A minibinder against a DUF488 family protein from Kushneria

The starting design was a 75-residue minibinder with three helices, set against a mostly helical face of its target, a DUF488 family protein from Kushneria.

Starting design: SEEEEDRRQARWLIGNITRYAFELGKLQEPEARRMLVEMLERIANNPNNGPALREAAKTLLAIVKPLAAAKEADQ

Target: MLIGDVRLKRVYQHSTQQDGARWLVDQVWPRGKREEELSVEQWYRAVAPSRRLRHAWESGRIDRTTFERRYRLELNPGDLEPLLDQARQRRLTLVSAVRDLESSHLPILREVILEALRGEGVIGETESVGVEPEPMVTEPESAVTEPQSVAGTH

The two are predicted to dock like this:
């Protein structure tokens, strides 16, 4: 298993053992989901964007660059440590109820985690680059009931 | 160890702010300027943070705060 193997997944996609540690990083619990249904290891709100920031982004009042800037400024470095601990030990899958993962805080948080790990020297600048074996995340072969929603399964 | 965590957090803070300084060669958004100063003050003034992290925040704040004030005066 690669150190710094951080994946993104919607809470509504079927969970698999390949997800590793599943951490829900939303401010609010997903509607209509019970704890046992999600198979999340942690509901870790400390790194979720504030409601004000999320609303500003979702309403279109700020652009993507502004959203990333403000989100990074909301983070406390100490709050990253539990995520770093997980990412050093096994695959960490950041889970969210957001409709579109790529437009959410998740890609930004993944980058922040990788930046912190690179600062330790535990991963190199090039070692975690896009050389992921298949199956990448998640929706493809293990998703038995829903259409695959993971981008780039190959 | 707590010392390794402290140094890691300090390095991440410096790197995160350097990214902002490069992107923010234009410190043009008043909200971002305010949030940057508030973030650094929050980190520097939290006694639960380790000494390396607090010193990194103080050092960065000494650089950023005058720049933010100069931009405010230009507004």

The structures were computed, so every effect on binding is a prediction rather than a measurement.

The binder's first helix laid Trp12 on a largely hydrophobic target patch around Pro77, Leu80 and Val112. Its second helix gathered Met35, Leu36 and Met39 around target Leu73, while the loop between them faced target Arg69 and Arg70. The third helix touched target Pro77 through Leu53. Each trial mutated the best design so far, which I call the reference, and was compared with it.

In trial 1, for p.Trp12Phe, predicted binding was far lower. This first-helix tryptophan had rested against target Pro77, Leu80, Val112, Glu115 and Ala116, and the variant could not be placed reliably. The smaller ring probably covered too little of that broad patch.

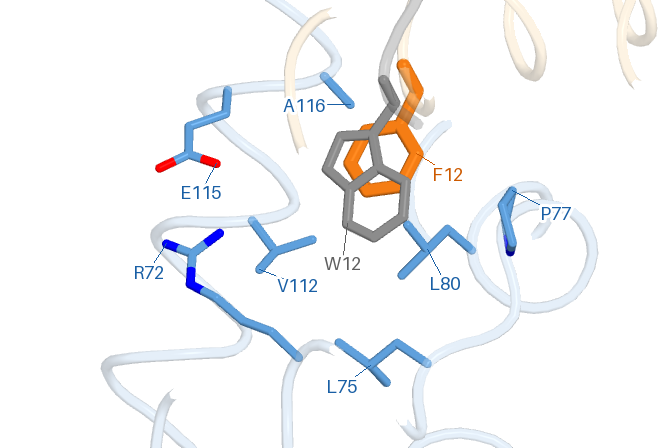
Binder p.Trp12Phe, with the old side chain gray, the new one orange, and target residues including Pro77, Leu80 and Val112 blue. Dashes in these pictures mark polar contacts in a single prediction; a bond that most other predictions lack is treated as absent in the text.

The way I read the prediction, p.Arg42Gln in trial 2 was a large loss for binding. From the second helix, the arginine had hydrogen-bonded to target Asn76 and the backbone of Leu73 and Leu75. No dependable complex emerged, perhaps because glutamine is shorter and uncharged.

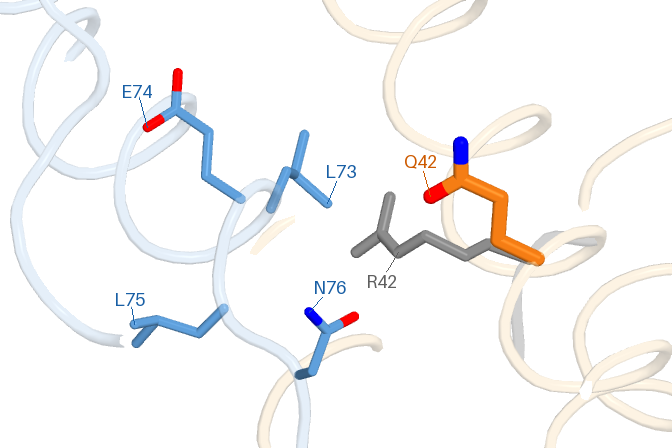
Binder p.Arg42Gln, overlaid on the reference pose, near target Leu73, Leu75 and Asn76.

Trial 3 concerned p.Ile43Met: modelled binding worsened sharply. The second-helix isoleucine had leaned on target Pro77, whereas the variant's placement was uncertain. A flexible methionine may have fitted the proline ring less well than a branched side chain.

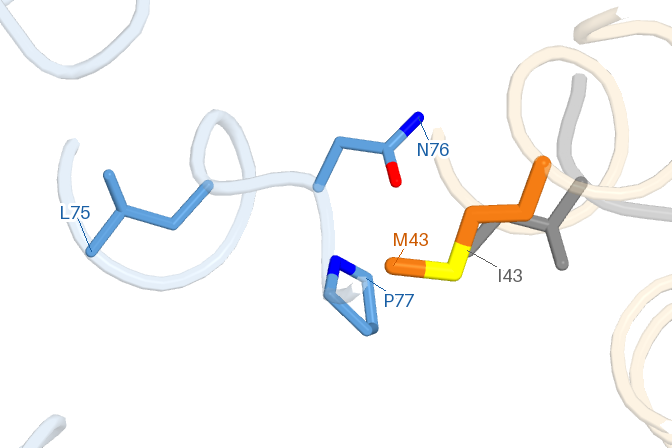
Binder p.Ile43Met beside target Leu75, Asn76 and Pro77.

For p.Gln9Tyr, in trial 4, expected binding was much lower. On the first helix, glutamine had touched target Pro77 and hydrogen-bonded to Glu81. The bulky ring may have crowded that spot, though there was no trustworthy structure to confirm it.

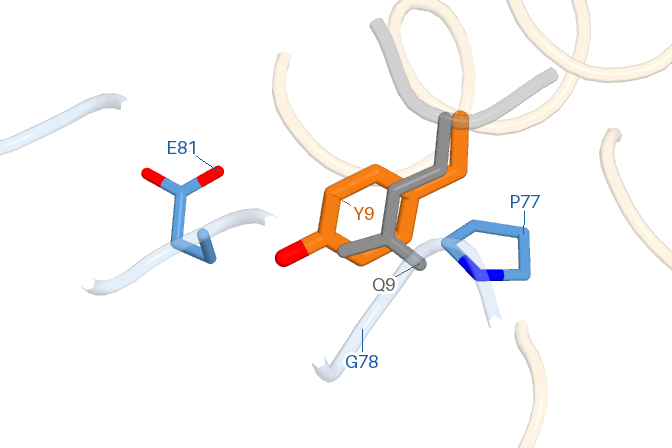
Binder p.Gln9Tyr beside target Pro77, Gly78 and Glu81.

As I see it, p.Met39Val in trial 5 was a large predicted loss. Methionine had lain against target Leu73, and with valine the binding arrangement became unclear. Valine's short reach or its poorer fit in a helix could have been responsible.

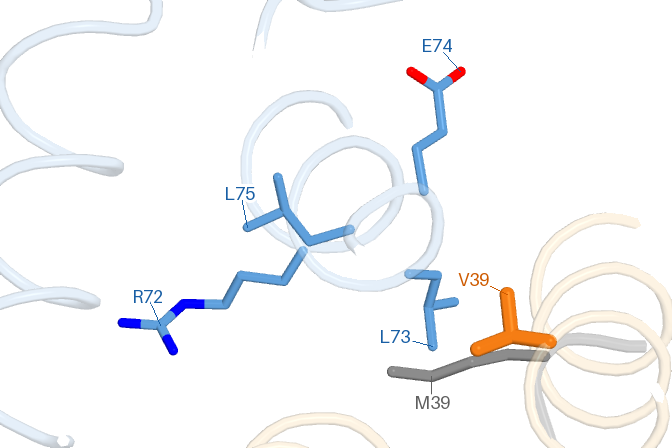
Binder p.Met39Val, overlaid on the reference pose, near target Arg72 and Leu73.

In trial 6 the mutation was p.Glu29Trp: computed binding worsened greatly. The loop glutamate had formed salt bridges with target Arg69 and Arg70. The variant found no convincing position, plausibly because a neutral ring could not replace those charge pairs.

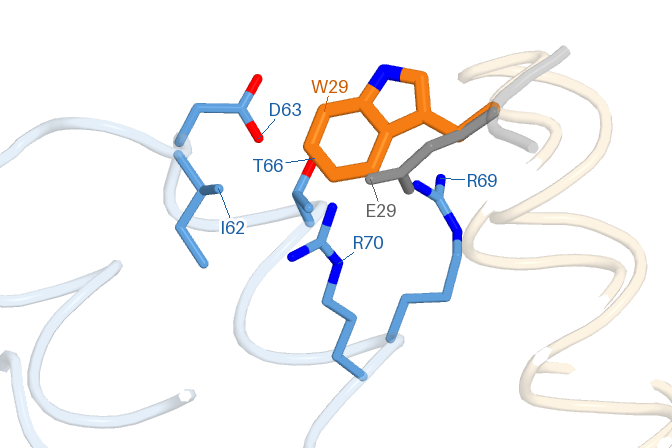
Binder p.Glu29Trp, overlaid on the reference pose, near target Thr66, Arg69 and Arg70.

For p.Arg11Phe/p.Leu24Val/p.Glu29Gln, in trial 7, predicted binding was far lower. In the reference, binder Arg11 hydrogen-bonded to the backbone of target Gly119, binder Leu24 touched target Arg69, and binder Glu29 made its salt bridges. With simultaneous changes and no reliable complex, I could not apportion the loss.

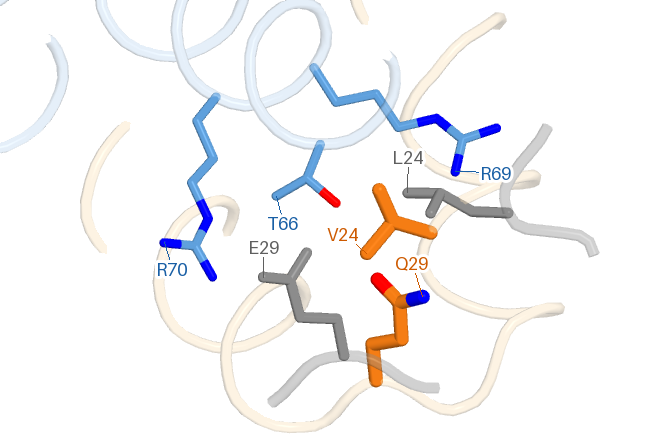
Binder p.Leu24Val/p.Glu29Gln beside target Thr66, Arg69 and Arg70.

To my eye, p.Arg42Leu in trial 8 was a heavy loss for modelled binding. A leucine side chain cannot make arginine's hydrogen bonds around target Leu73, Leu75 and Asn76, and the placement was again doubtful. Both substitutions here suggested that the starting design relied on a long, positive donor at this site.

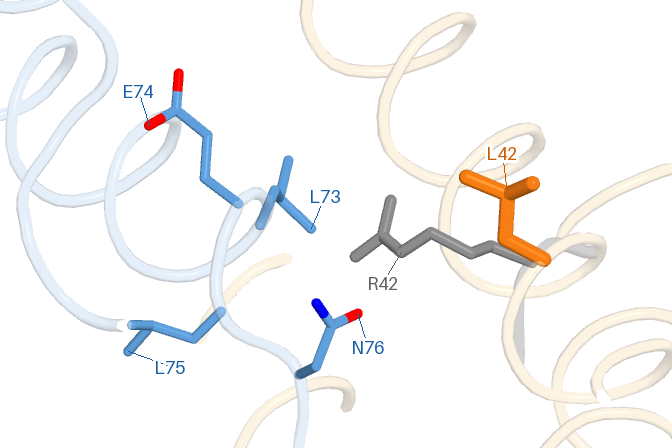
Binder p.Arg42Leu, overlaid on the reference pose, near target Leu73, Leu75 and Asn76.

Trial 9 concerned p.Arg11Gln/p.Glu29Ser/p.Glu31Trp: expected binding worsened severely. The original residues had met, respectively, the target's Gly119 backbone, its Arg69 and Arg70, and Arg70 again. The variant's contacts could not be established. Removing acids beside those arginines may have hurt, but no mutation was isolated.

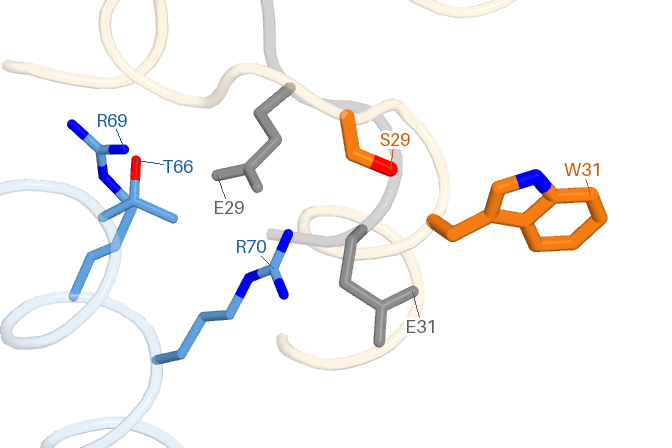
Binder p.Glu29Ser/p.Glu31Trp, overlaid on the reference pose, near target Arg69 and Arg70.

For p.Arg19Leu, in trial 10, computed binding was much lower. Although close to the like charge of target Arg72, this first-helix arginine had formed salt bridges with target Glu111 and Glu115. Leucine gave no credible arrangement, suggesting that the attractions had outweighed the repulsion. The starting design was still the reference.

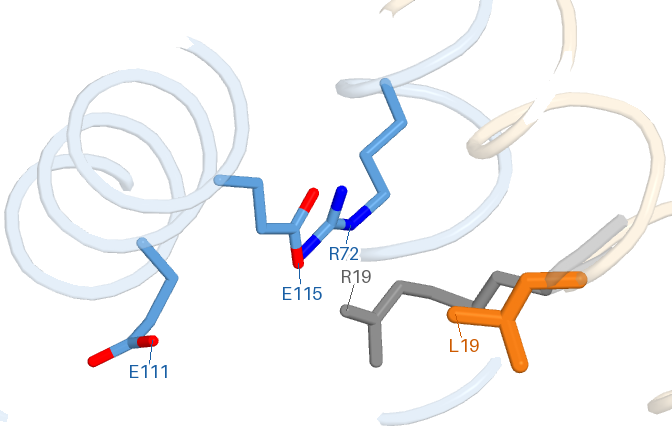
Binder p.Arg19Leu beside target Arg72, Glu111 and Glu115.

The way I see it, p.Tyr20Val in trial 11 was a large gain for predicted binding. The first-helix tyrosine had hydrogen-bonded to the backbone of target Glu68 and Arg69 and lain against Arg69 and Arg72. Valine gave up those bonds, kept both arginine contacts and added target Leu73. Meanwhile, binder Asn16 gained a hydrogen bond to the backbone of target Arg72, and target Glu68 gained a salt bridge with binder Arg19 and contact with binder Leu24. I infer that the smaller side chain let the helices settle together more snugly. This variant became the reference.

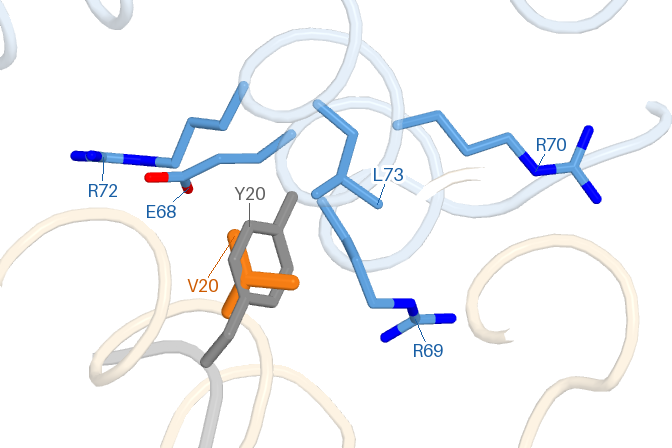
Binder p.Tyr20Val beside target Glu68, Arg69, Arg72 and Leu73.

In trial 12 the mutations were p.Arg11Ala/p.Glu29Asp/p.Met39Phe: modelled binding worsened sharply. Alanine lost the bond to target Gly119, aspartate paired only with target Arg70, and phenylalanine still touched target Leu73. Binder Leu24 lost its contact with target Glu68 and its backbone bond to Arg69, which also parted from binder Ala32. The loop region seemed to have loosened, though no single mutation could be blamed.

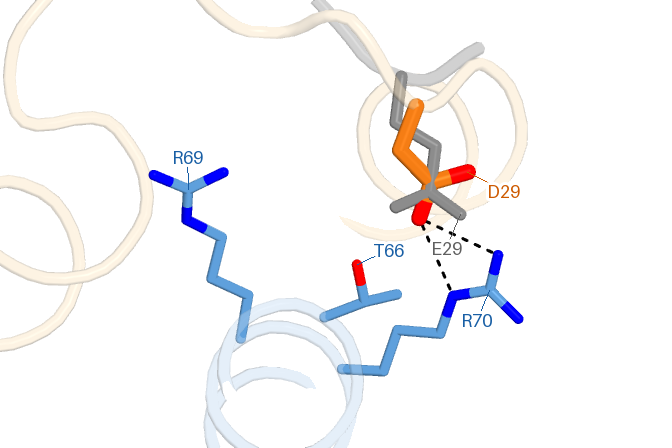
Binder p.Glu29Asp beside target Thr66, Arg69 and Arg70.

For p.Gln9Met/p.Glu29Asp/p.Leu36Ile, in trial 13, predicted binding was lower. Methionine lay along target Pro77, Gly78 and Glu81 without glutamine's hydrogen bond to Glu81. Aspartate kept both salt bridges this time, and isoleucine stayed against target Leu73. The missing bond may have mattered, but the contacts did not settle the cause.

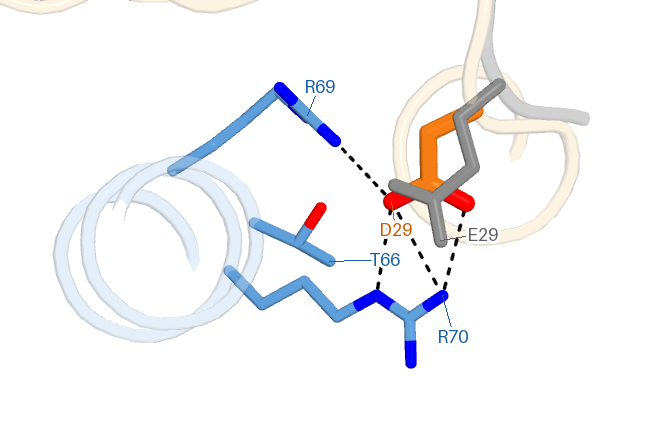
Binder p.Glu29Asp with target Thr66, Arg69 and Arg70.

I read p.Glu5Arg/p.Met39Lys/p.Ala68Ile, in trial 14, as a gain for expected binding. On the first helix, Arg5 kept the contact with target Glu81 while removing a clash of negative charges. Binder Lys39 still lay against target Leu73 and added hydrogen bonds to Asn76 and the backbone of Leu73 and Leu75. Lysine plausibly suited this site by offering a hydrocarbon stem with a donor at its tip. Position 68, on the binder's third helix, made no lasting target contact before or after.

Elsewhere, binder Trp12 and Asn16 gained packing against target Leu75 and Arg72, respectively, while binder Ile43 left target Pro77. The credit could not be divided among the mutations, and all three joined Val20 in the new reference.

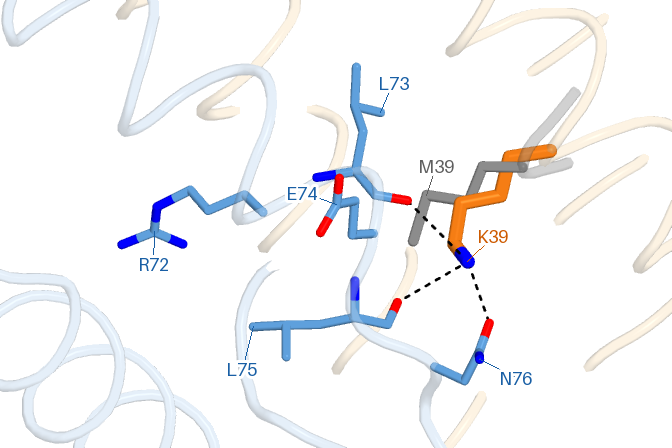
Binder p.Met39Lys beside target Leu73, Leu75 and Asn76.

Trial 15 concerned p.Asn16Glu: computed binding worsened. On the first helix, asparagine had hydrogen-bonded to both the side chain and backbone of target Arg72. Glutamate made a salt bridge there, but lost the backbone bond and sat near negatively charged target Glu115. Binder Arg19 gained a salt bridge to that glutamate, while binder Gln9 and Arg11 lost their hydrogen bonds. The new charge pairs apparently did not repay those costs.

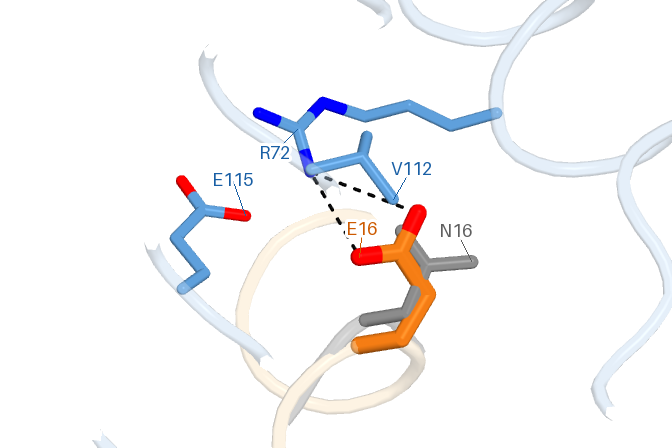
Binder p.Asn16Glu beside target Arg72, Val112 and Glu115.

For p.Gln9His/p.Lys39Gln/p.Leu53Gly, in trial 16, predicted binding was far lower. Binder Gln9 and Leu53 had both touched target Pro77, and binder Lys39 had bonded to the target loop just before it. The variant could not be positioned with any certainty. Glycine may also have weakened the third helix, but its effect was not isolated.

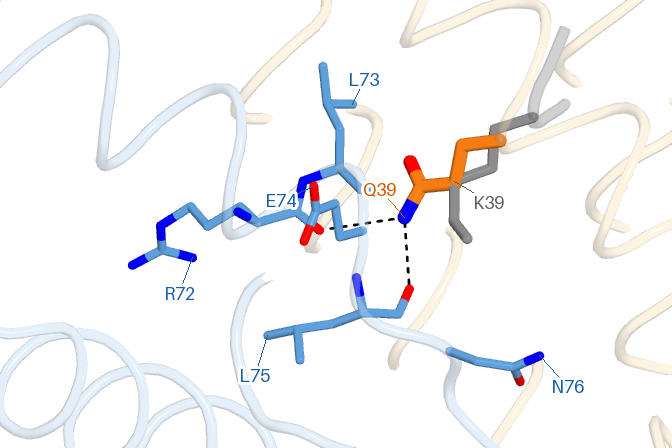
Binder p.Lys39Gln beside target Leu73, Leu75 and Asn76.

In my view, p.Asn16Gln/p.Leu24Tyr/p.Lys39Thr in trial 17 was a large loss for modelled binding. Glutamine lost the bond to the backbone of target Arg72. Tyrosine kept the loop's backbone bond to target Arg69 but lost leucine's packing against Thr65, Glu68 and Arg69. Threonine retained only the bond to the backbone of target Leu73. Binder Arg19 switched from target Glu68 to Glu115, and binder Arg42 and Ile43 regained target Asn76 and Pro77, evidently without making up for the combined losses.

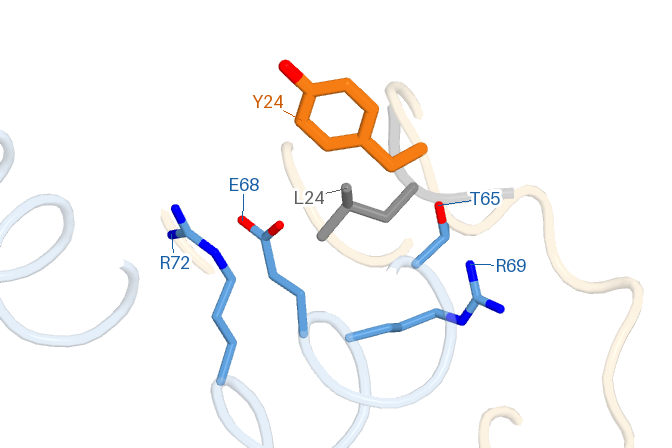
Binder p.Leu24Tyr beside target Thr65, Glu68, Arg69 and Arg72.

The best design overall came from trial 14. It carried p.Glu5Arg/p.Tyr20Val/p.Met39Lys/p.Ala68Ile, had a confidently modelled interface, and was predicted to bind far better than the start.

Final design: SEEERDRRQARWLIGNITRVAFELGKLQEPEARRMLVEKLERIANNPNNGPALREAAKTLLAIVKPLIAAKEADQ

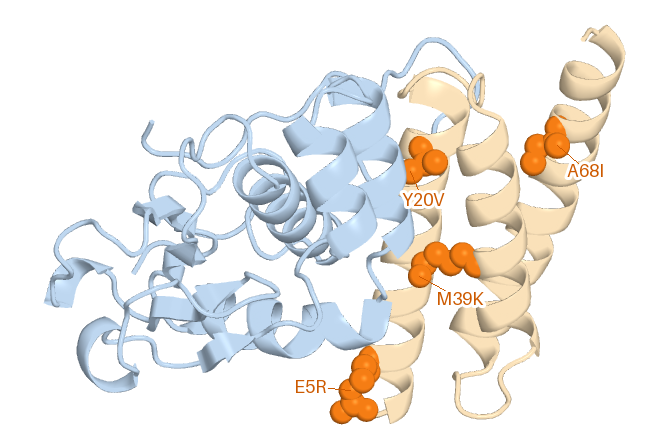
The whole final complex, with the target pale blue, the binder pale orange, and side chains that differ from the start as orange spheres.

So what did this target want from a binder? On the first helix, the predictions favored tryptophan at 12 for the hydrophobic patch, asparagine at 16 for target Arg72, arginine at 19 for the nearby acids, and compact valine at 20. Facing target Glu81, they favored glutamine at 9 and, less certainly, arginine at 5. In the binder's loop, the preferred designs kept leucine at 24 and glutamate at 29 against the target's arginines.

On the second helix, the predictions favored hydrophobic cover for target Leu73 and a long, positive donor for the adjoining backbone and Asn76. Binder Arg42 was that donor at the start and Lys39 in the best design, although lysine was only tested alongside other mutations. The predictions argued against bulky tyrosine at binder positions 9 and 20, a smaller ring at 12, an acid at 16, leucine at 19, loss of the negative charge at 29, short branched residues at 39, and methionine at 43.